The target is the bacterial DNA-binding transcriptional regulator BolA.

Target sequence: MIKDKIEEKLKTEISSRFVEVINESPNHNVPDGAESHFKVTVVSDEFENLRPVQRHQLIYKVLSDEMKLIHAIAIHPFTKTEWESNNQSSSDSPDCLGGSS

Starting nanobody, numbered sequentially along the chain: DVQLVESGGGLVQAGGSLRLSCAASGFTSSNALMYWGRQAPGKGREWVSGIDLEEGDIAYASSVKGRFTISRDNAKNTLYLQMNNLKPEDTALYYCARIDYDSEGVEYWGQGTQVTVSS

Every structure here is computed rather than measured, so read each effect on binding as a prediction.

Does changing Y to F at position 108 of the binder tend to improve or spoil binding?

Prediction: It seems to do neither. Y108, in the binder's CDR3 loop, has no lasting contact with the target, so its hydroxyl may have little to contribute. Where F108 sits is uncertain, and the starting design remains the running best.

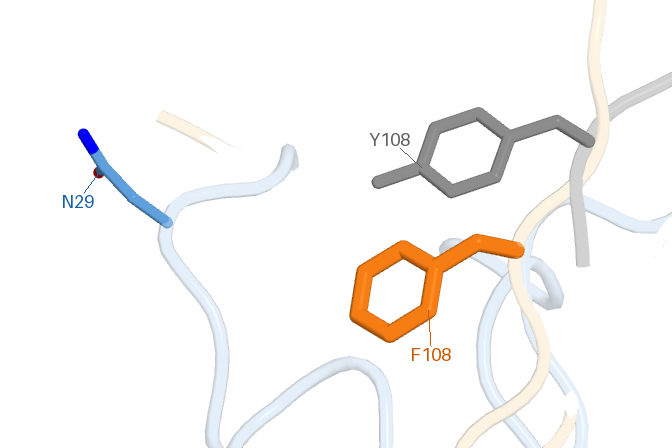
Y to F at binder position 108 near target N29, with the old side chain gray, the new one orange and the target blue. Here and below, any dashes link polar atoms that lie close in one sampled model; the description keeps to bonds found in a majority of the models.

What is the consequence for binding of S to T at position 103?

Prediction: Binding is about the same. The change adds a methyl group and keeps the hydroxyl, but neither version of this CDR3 residue settles against the target. It is not kept.

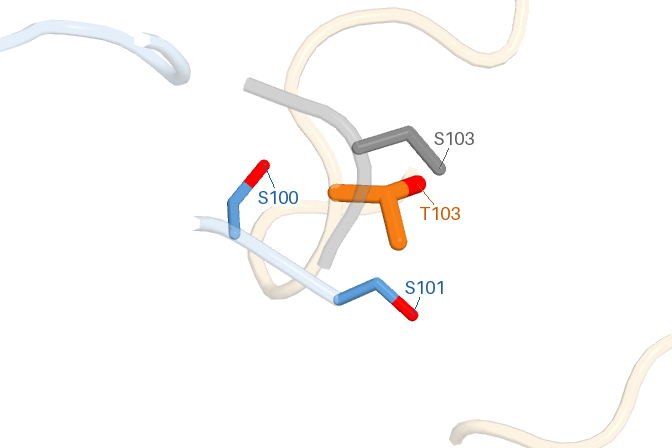
S to T at binder position 103, with target S100 and S101.

Is binding worse or better with D to K at position 57 and E to D at position 107?

Prediction: Worse. In the running best, D57 in CDR2 forms a salt bridge with target R51, while E107 in CDR3 hydrogen-bonds to target Y60 and rests against target I73. The variant cannot be placed reliably. Reversing the first charge or shortening the second side chain could each do harm, and both changes are dropped.

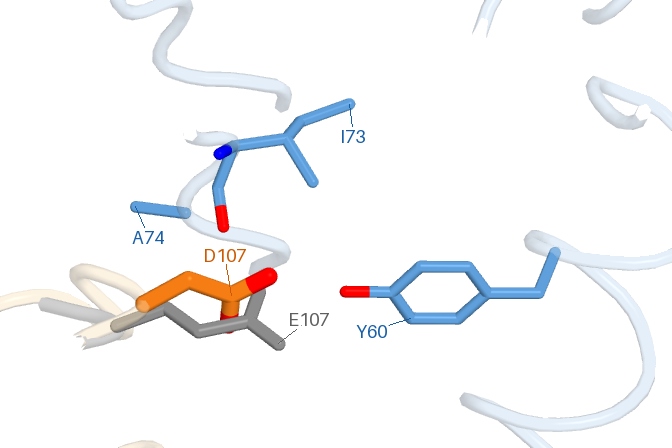
E to D at binder position 107, overlaid on the earlier pose, with target Y60, I73 and A74.

Does D to R at position 57 make the binder less effective?

Prediction: Yes, less effective. Binder D57 lies against target R51 and pairs with its positive charge. The model leaves the position of R57 unclear, but a likely explanation is that an attraction has become a repulsion between two arginines. D57 stays.

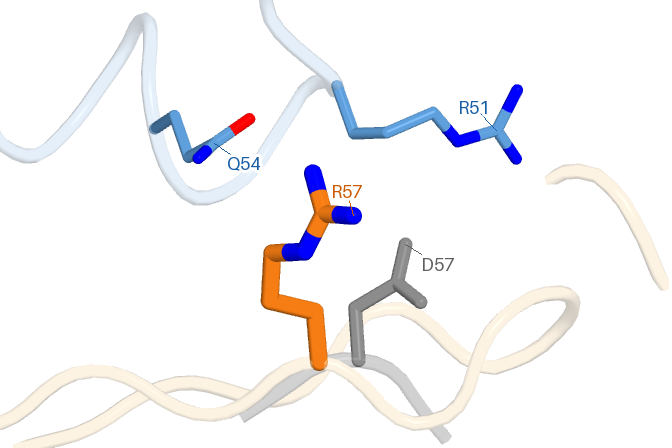
D to R at binder position 57, with target R51 and Q54.

Would you expect G to F at position 50, together with Y to D at position 108, to improve or spoil binding?

Prediction: The pair tends to spoil it. G50 in CDR2 only grazes target V53, and binder Y108 has no consistent partner. A phenyl ring may not fit where glycine sat, but the variant has no dependable pose, and the new charge at 108 could also matter. Neither change is kept.

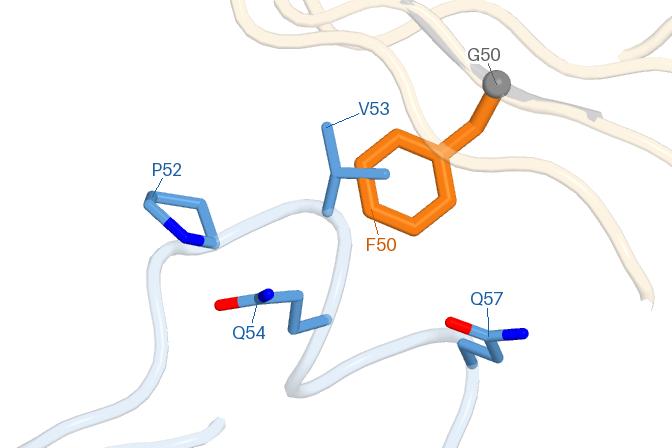
G to F at binder position 50, overlaid on the earlier pose, with target P52, V53, Q54 and Q57.

How would you sum up the effect of Y to F at position 101?

Prediction: Essentially unaltered binding. Y101 in CDR3 brushes target P52 and H56, whereas F101 brushes only P52. Such light contact suggests that the hydroxyl does little here, and the running best stands.

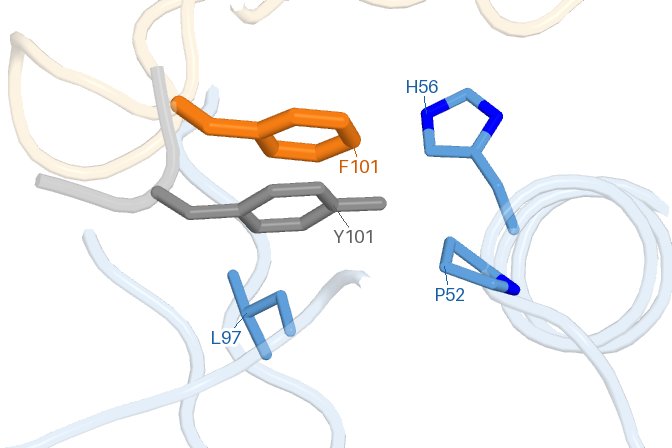
Y to F at binder position 101, with target P52, H56 and L97.

Is binding worse or better with A to Y at position 59?

Prediction: Worse. The methyl group of A59 in CDR2 sits against V53 on a target helix, a close fit between small nonpolar groups. Tyrosine may be too bulky for that space, although no trustworthy pose is available to confirm it. A59 is retained.

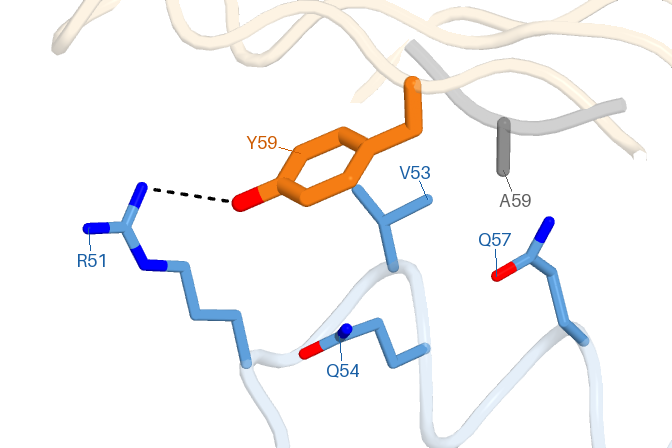
A to Y at binder position 59, with target R51, V53, Q54 and Q57.

Does I to Y at position 99 leave the binder less effective?

Prediction: No, about equally effective. I99 in CDR3 leans on target H56. Y99 keeps that contact, reaches target I75 and hydrogen-bonds to its backbone. Elsewhere, binder E55 gains a salt bridge with target R51, and binder Y101 settles onto target P52. The added contacts bring no clear predicted benefit, a reminder that a busier interface need not be a better one. The change is set aside.

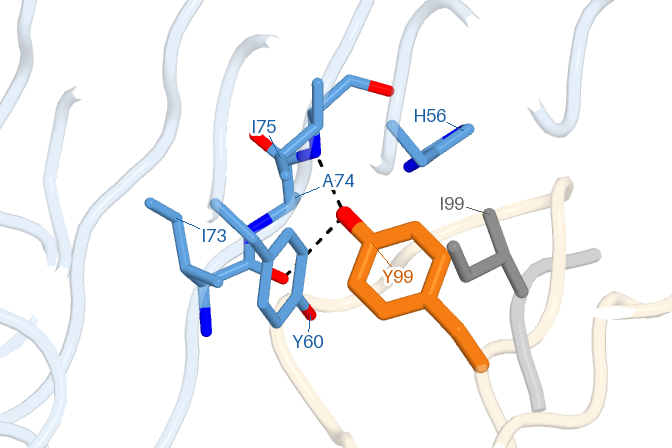
I to Y at binder position 99, with target H56, Y60, I73, A74 and I75.

Does Y to M at position 35 tend to help or harm binding?

Prediction: It seems to do neither. Y35 in CDR1 presses against target Y60 and hydrogen-bonds to it, while M35 keeps only the packing. The backbone of the binder's own Y60 also loses its hydrogen bond to target Q57. In exchange, binder E107 packs against target Y60, and binder W109 hydrogen-bonds to that tyrosine and meets target I73. These gains may offset the losses, and Y35 stays.

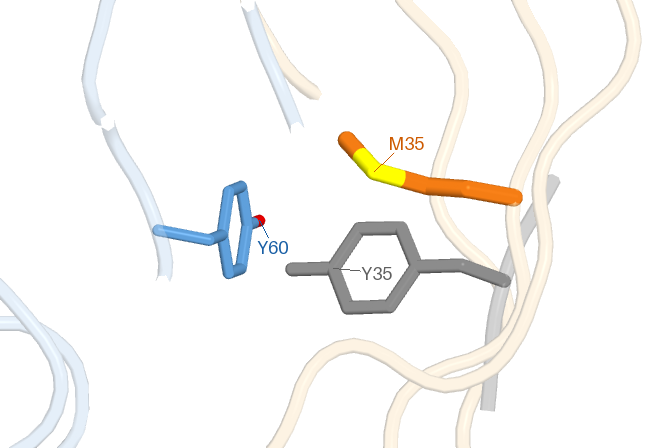
Y to M at binder position 35, with target Y60.

What does V to L at position 106 mean for binding?

Prediction: Enhanced binding. V106 in CDR3 skims A74 on a target strand, and the longer L106 skims both I73 and A74. More happens around it: binder E107 gains a hydrogen bond to target H56 and binder W109 gains packing against target M67 and I73, although binder L33 loses its packing on H56. Leucine may therefore help indirectly, by altering how its neighbours sit. This variant becomes the running best.

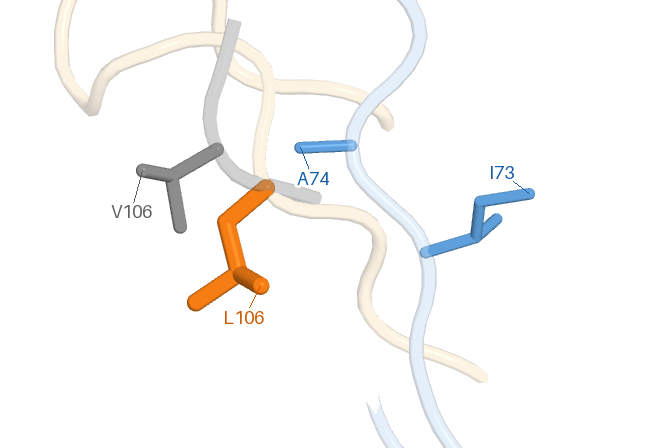
V to L at binder position 106, with target I73 and A74.

Is binding worse or better with I to P at position 51 and D to L at position 52?

Prediction: Far worse. These CDR2 residues make only glancing contact, I51 with target V53 and D52 with target P52, and the variant has no reliable placement. Proline restricts the backbone and removes an amide hydrogen, while leucine replaces a charged group with a greasy one. Either could disturb the loop, and neither is carried forward.

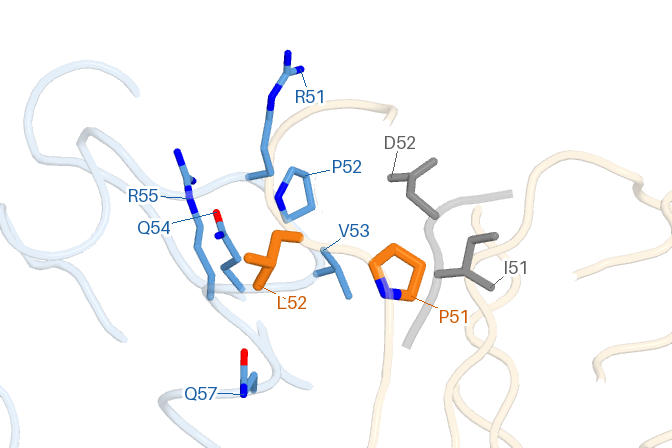
I to P at binder position 51 and D to L at position 52, overlaid on the earlier pose, with target residues including R51, P52 and V53.

Does E to D at position 104 render the binder less effective?

Prediction: No, it is about as effective. In the running best, E104 in CDR3 forms a salt bridge with target K39 and uses its backbone to hydrogen-bond to target H76. D104 does both, so the shorter acid appears to suffice. With no clear gain, E104 remains.

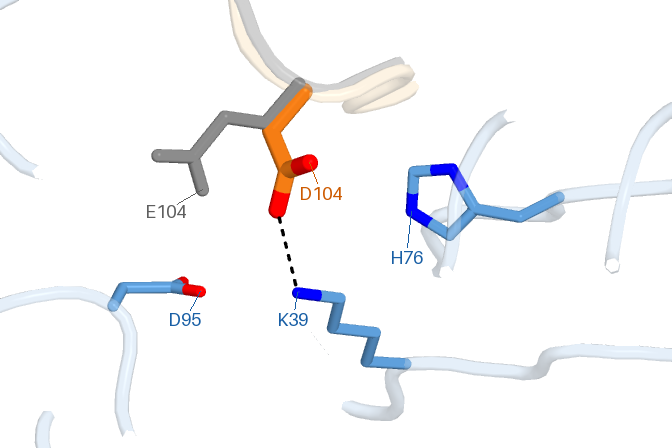
E to D at binder position 104, with target K39, H76 and D95.

Are D to S at position 52 and G to I at position 105 together likely to improve or spoil binding?

Prediction: They tend to spoil it. Binder residue 52 trades a faint contact with target P52 for one with V53. In CDR3, G105 only brushes the target strand from I73 to H76, whereas I105 packs against target H76 and F78 and hydrogen-bonds to H76 through its backbone.

The backbone of binder G56 also gains a hydrogen bond to target R51, and binder D57 gains packing and a hydrogen bond with target V53. However, R45 in the binder's framework loses its packing against target Y60 and K68 and its backbone hydrogen bond with target S64. That loss may outweigh the gains, though neither change can be singled out. Both are dropped.

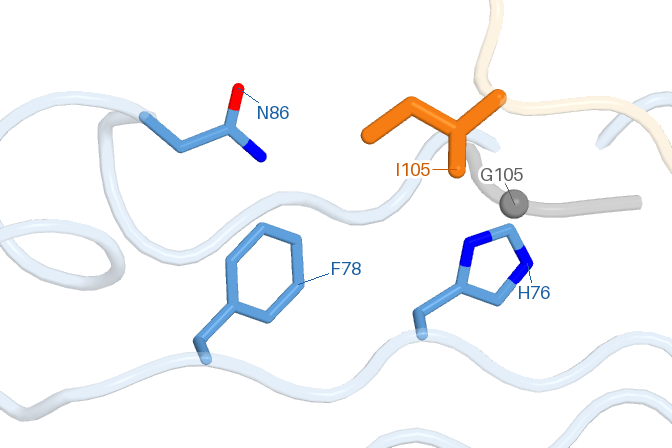
G to I at binder position 105, with the old binder overlaid on the new pose beside target H76, F78 and N86.

What is the binding consequence of I to W at position 51?

Prediction: Little or none. Both I51 and the much larger W51 in CDR2 make only marginal contact with target V53, which suggests that the extra bulk stays out of the interface. The running best keeps I51.

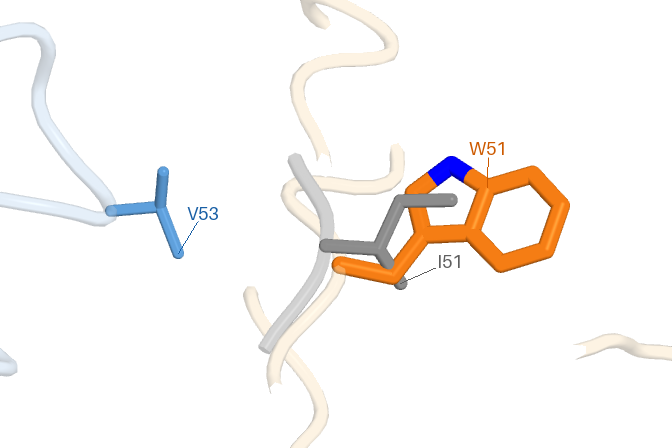
I to W at binder position 51, with target V53.

Is binding worse or better with E to R at position 54 and Y to M at position 108?

Prediction: Better. Neither position 54 in CDR2 nor position 108 in CDR3 holds a stable contact with the target, before or after. The contacts do not explain the result, and the credit cannot be divided between the changes. Both join L106 in the new running best.

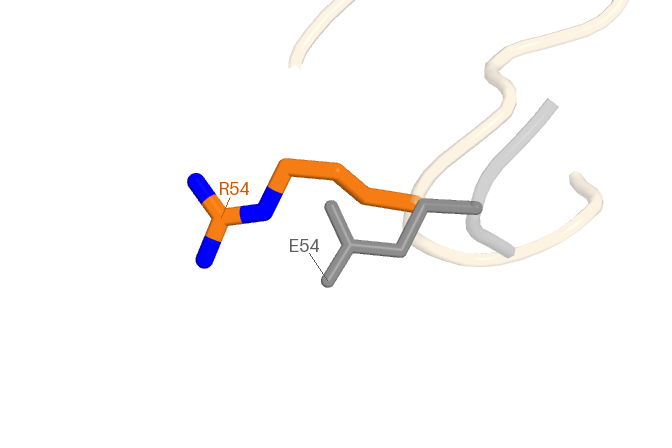
E to R at binder position 54, with no target residue near enough to draw.

Does E to L at position 107 make the binder less effective?

Prediction: Yes, far less effective. In the running best, binder E107 hydrogen-bonds to target H56, lies against H56 and I73, and pairs backbone to backbone with I73. L107 keeps both contacts with I73 but leaves H56 for target Y60. Binder L33 regains target H56, while binder W109 loses target M67. Leucine's side chain cannot accept a hydrogen bond, so the missing polar link to H56 is a plausible cause. E107 stays.

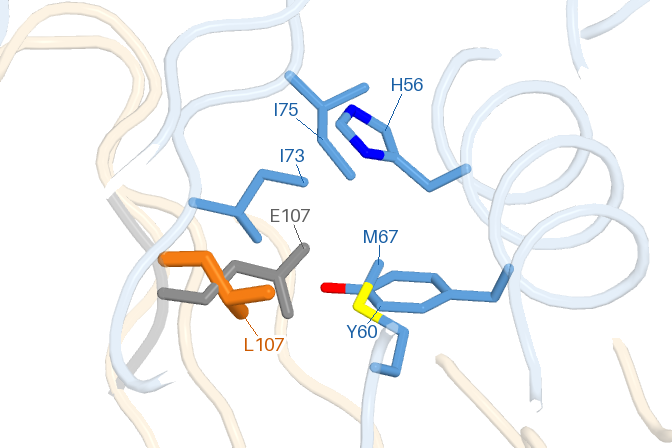
E to L at binder position 107, with target H56, Y60, M67, I73 and I75.

Do Y to S at position 35 and E to D at position 107 tend to improve or spoil binding?

Prediction: They spoil it badly. In the running best, binder Y35 rests against target H56 and Y60, and binder E107 engages target H56 and I73. The variant's pose is uncertain, but losing the ring and shortening the acid could strip support from H56 on two sides. The share of each change is unknown, and neither is kept.

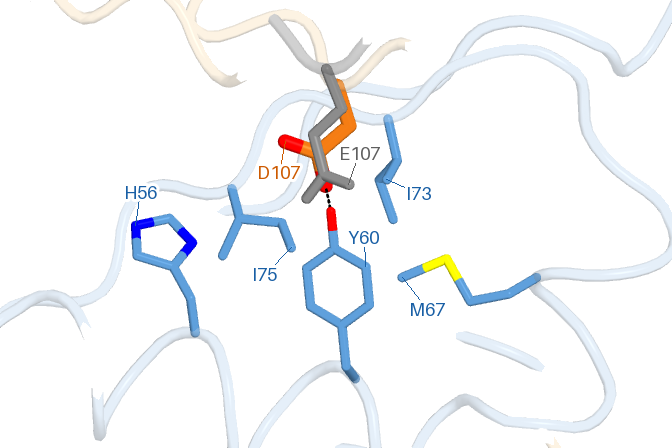
E to D at binder position 107, with target H56, Y60, M67, I73 and I75.

How would you summarise the effect of D to W at position 52?

Prediction: Greatly reduced binding. Binder D52 only just reaches target P52, whereas W52 packs against it. Binder L33 also gains contact with target H56, but binder E107 loses both its hydrogen bond and its packing there. The large ring may shift the binder enough to break a more valuable contact elsewhere. D52 is retained.

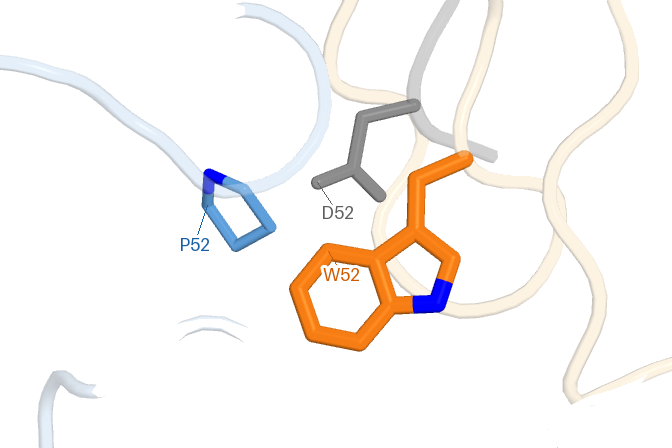
D to W at binder position 52, with target P52.

Is binding worse or better with I to V at position 99?

Prediction: Better. V99 in CDR3 rests on target H56 as I99 does, and binder W109 gains contact with target I70. A subtle adjustment in fit may be responsible. Simple crowding is a less convincing explanation, since the larger tyrosine is tolerated here in an earlier variant. The change is kept.

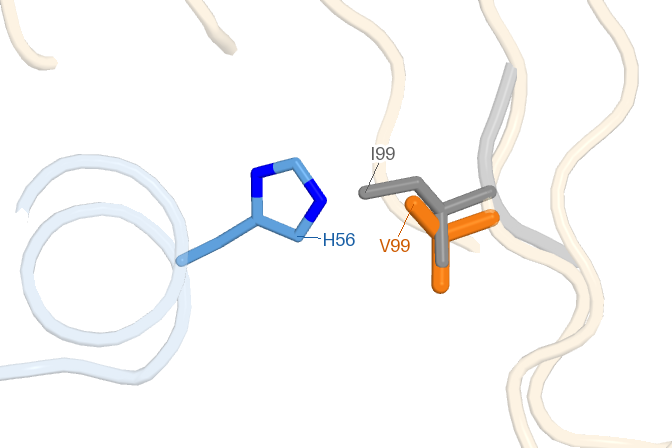
I to V at binder position 99, with target H56.

The best design overall combines E to R at position 54, I to V at position 99, V to L at position 106 and Y to M at position 108. It is predicted to bind far better than the starting design, with moderate confidence in its modelled interface.

Final sequence: DVQLVESGGGLVQAGGSLRLSCAASGFTSSNALMYWGRQAPGKGREWVSGIDLREGDIAYASSVKGRFTISRDNAKNTLYLQMNNLKPEDTALYYCARVDYDSEGLEMWGQGTQVTVSS

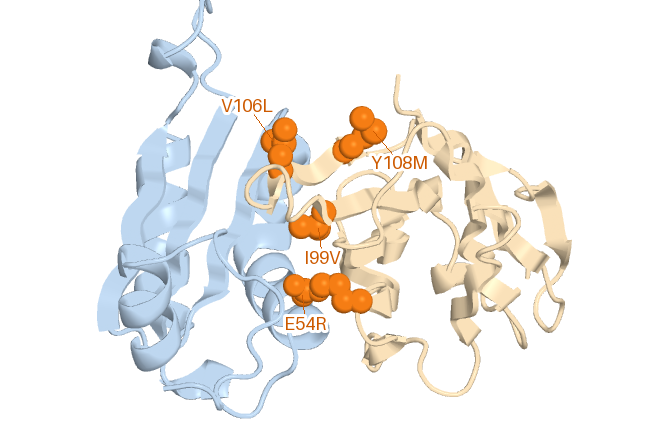
The whole final complex, with the target pale blue, the binder pale orange and the side chains that differ from the start as orange spheres.

Against BolA, the predictions favor a binder that covers both the helix carrying target V53, H56, Q57 and Y60 and the strand around target I73. Glutamate at binder position 107 links the two, hydrogen-bonding to H56 through its side chain and to I73 through its backbone. Aspartate at binder position 57 supplies the negative charge that suits target R51.

Around these polar anchors, the predictions favor nonpolar side chains of suitable size: alanine at binder position 59 against target V53, valine at 99 against target H56, and leucine at 106 beside the strand. Binder Y35 covers target H56 and Y60, although methionine does about as well in the starting design. The binder's framework also carries part of the modelled interface, with W47 on that helix, R45 against target Y60, M67 and K68, and W109 against target M67, I70, H71 and I73, though no variant changes these residues. Binder R54 and M108 are favored as a pair, for reasons the contacts do not reveal.

The predictions argue against a positive charge at binder position 57, a bulky ring at 52 or 59, and a nonpolar replacement for the acid at 107. They favor preserving the links to target H56 and R51 over adding new contacts at their expense.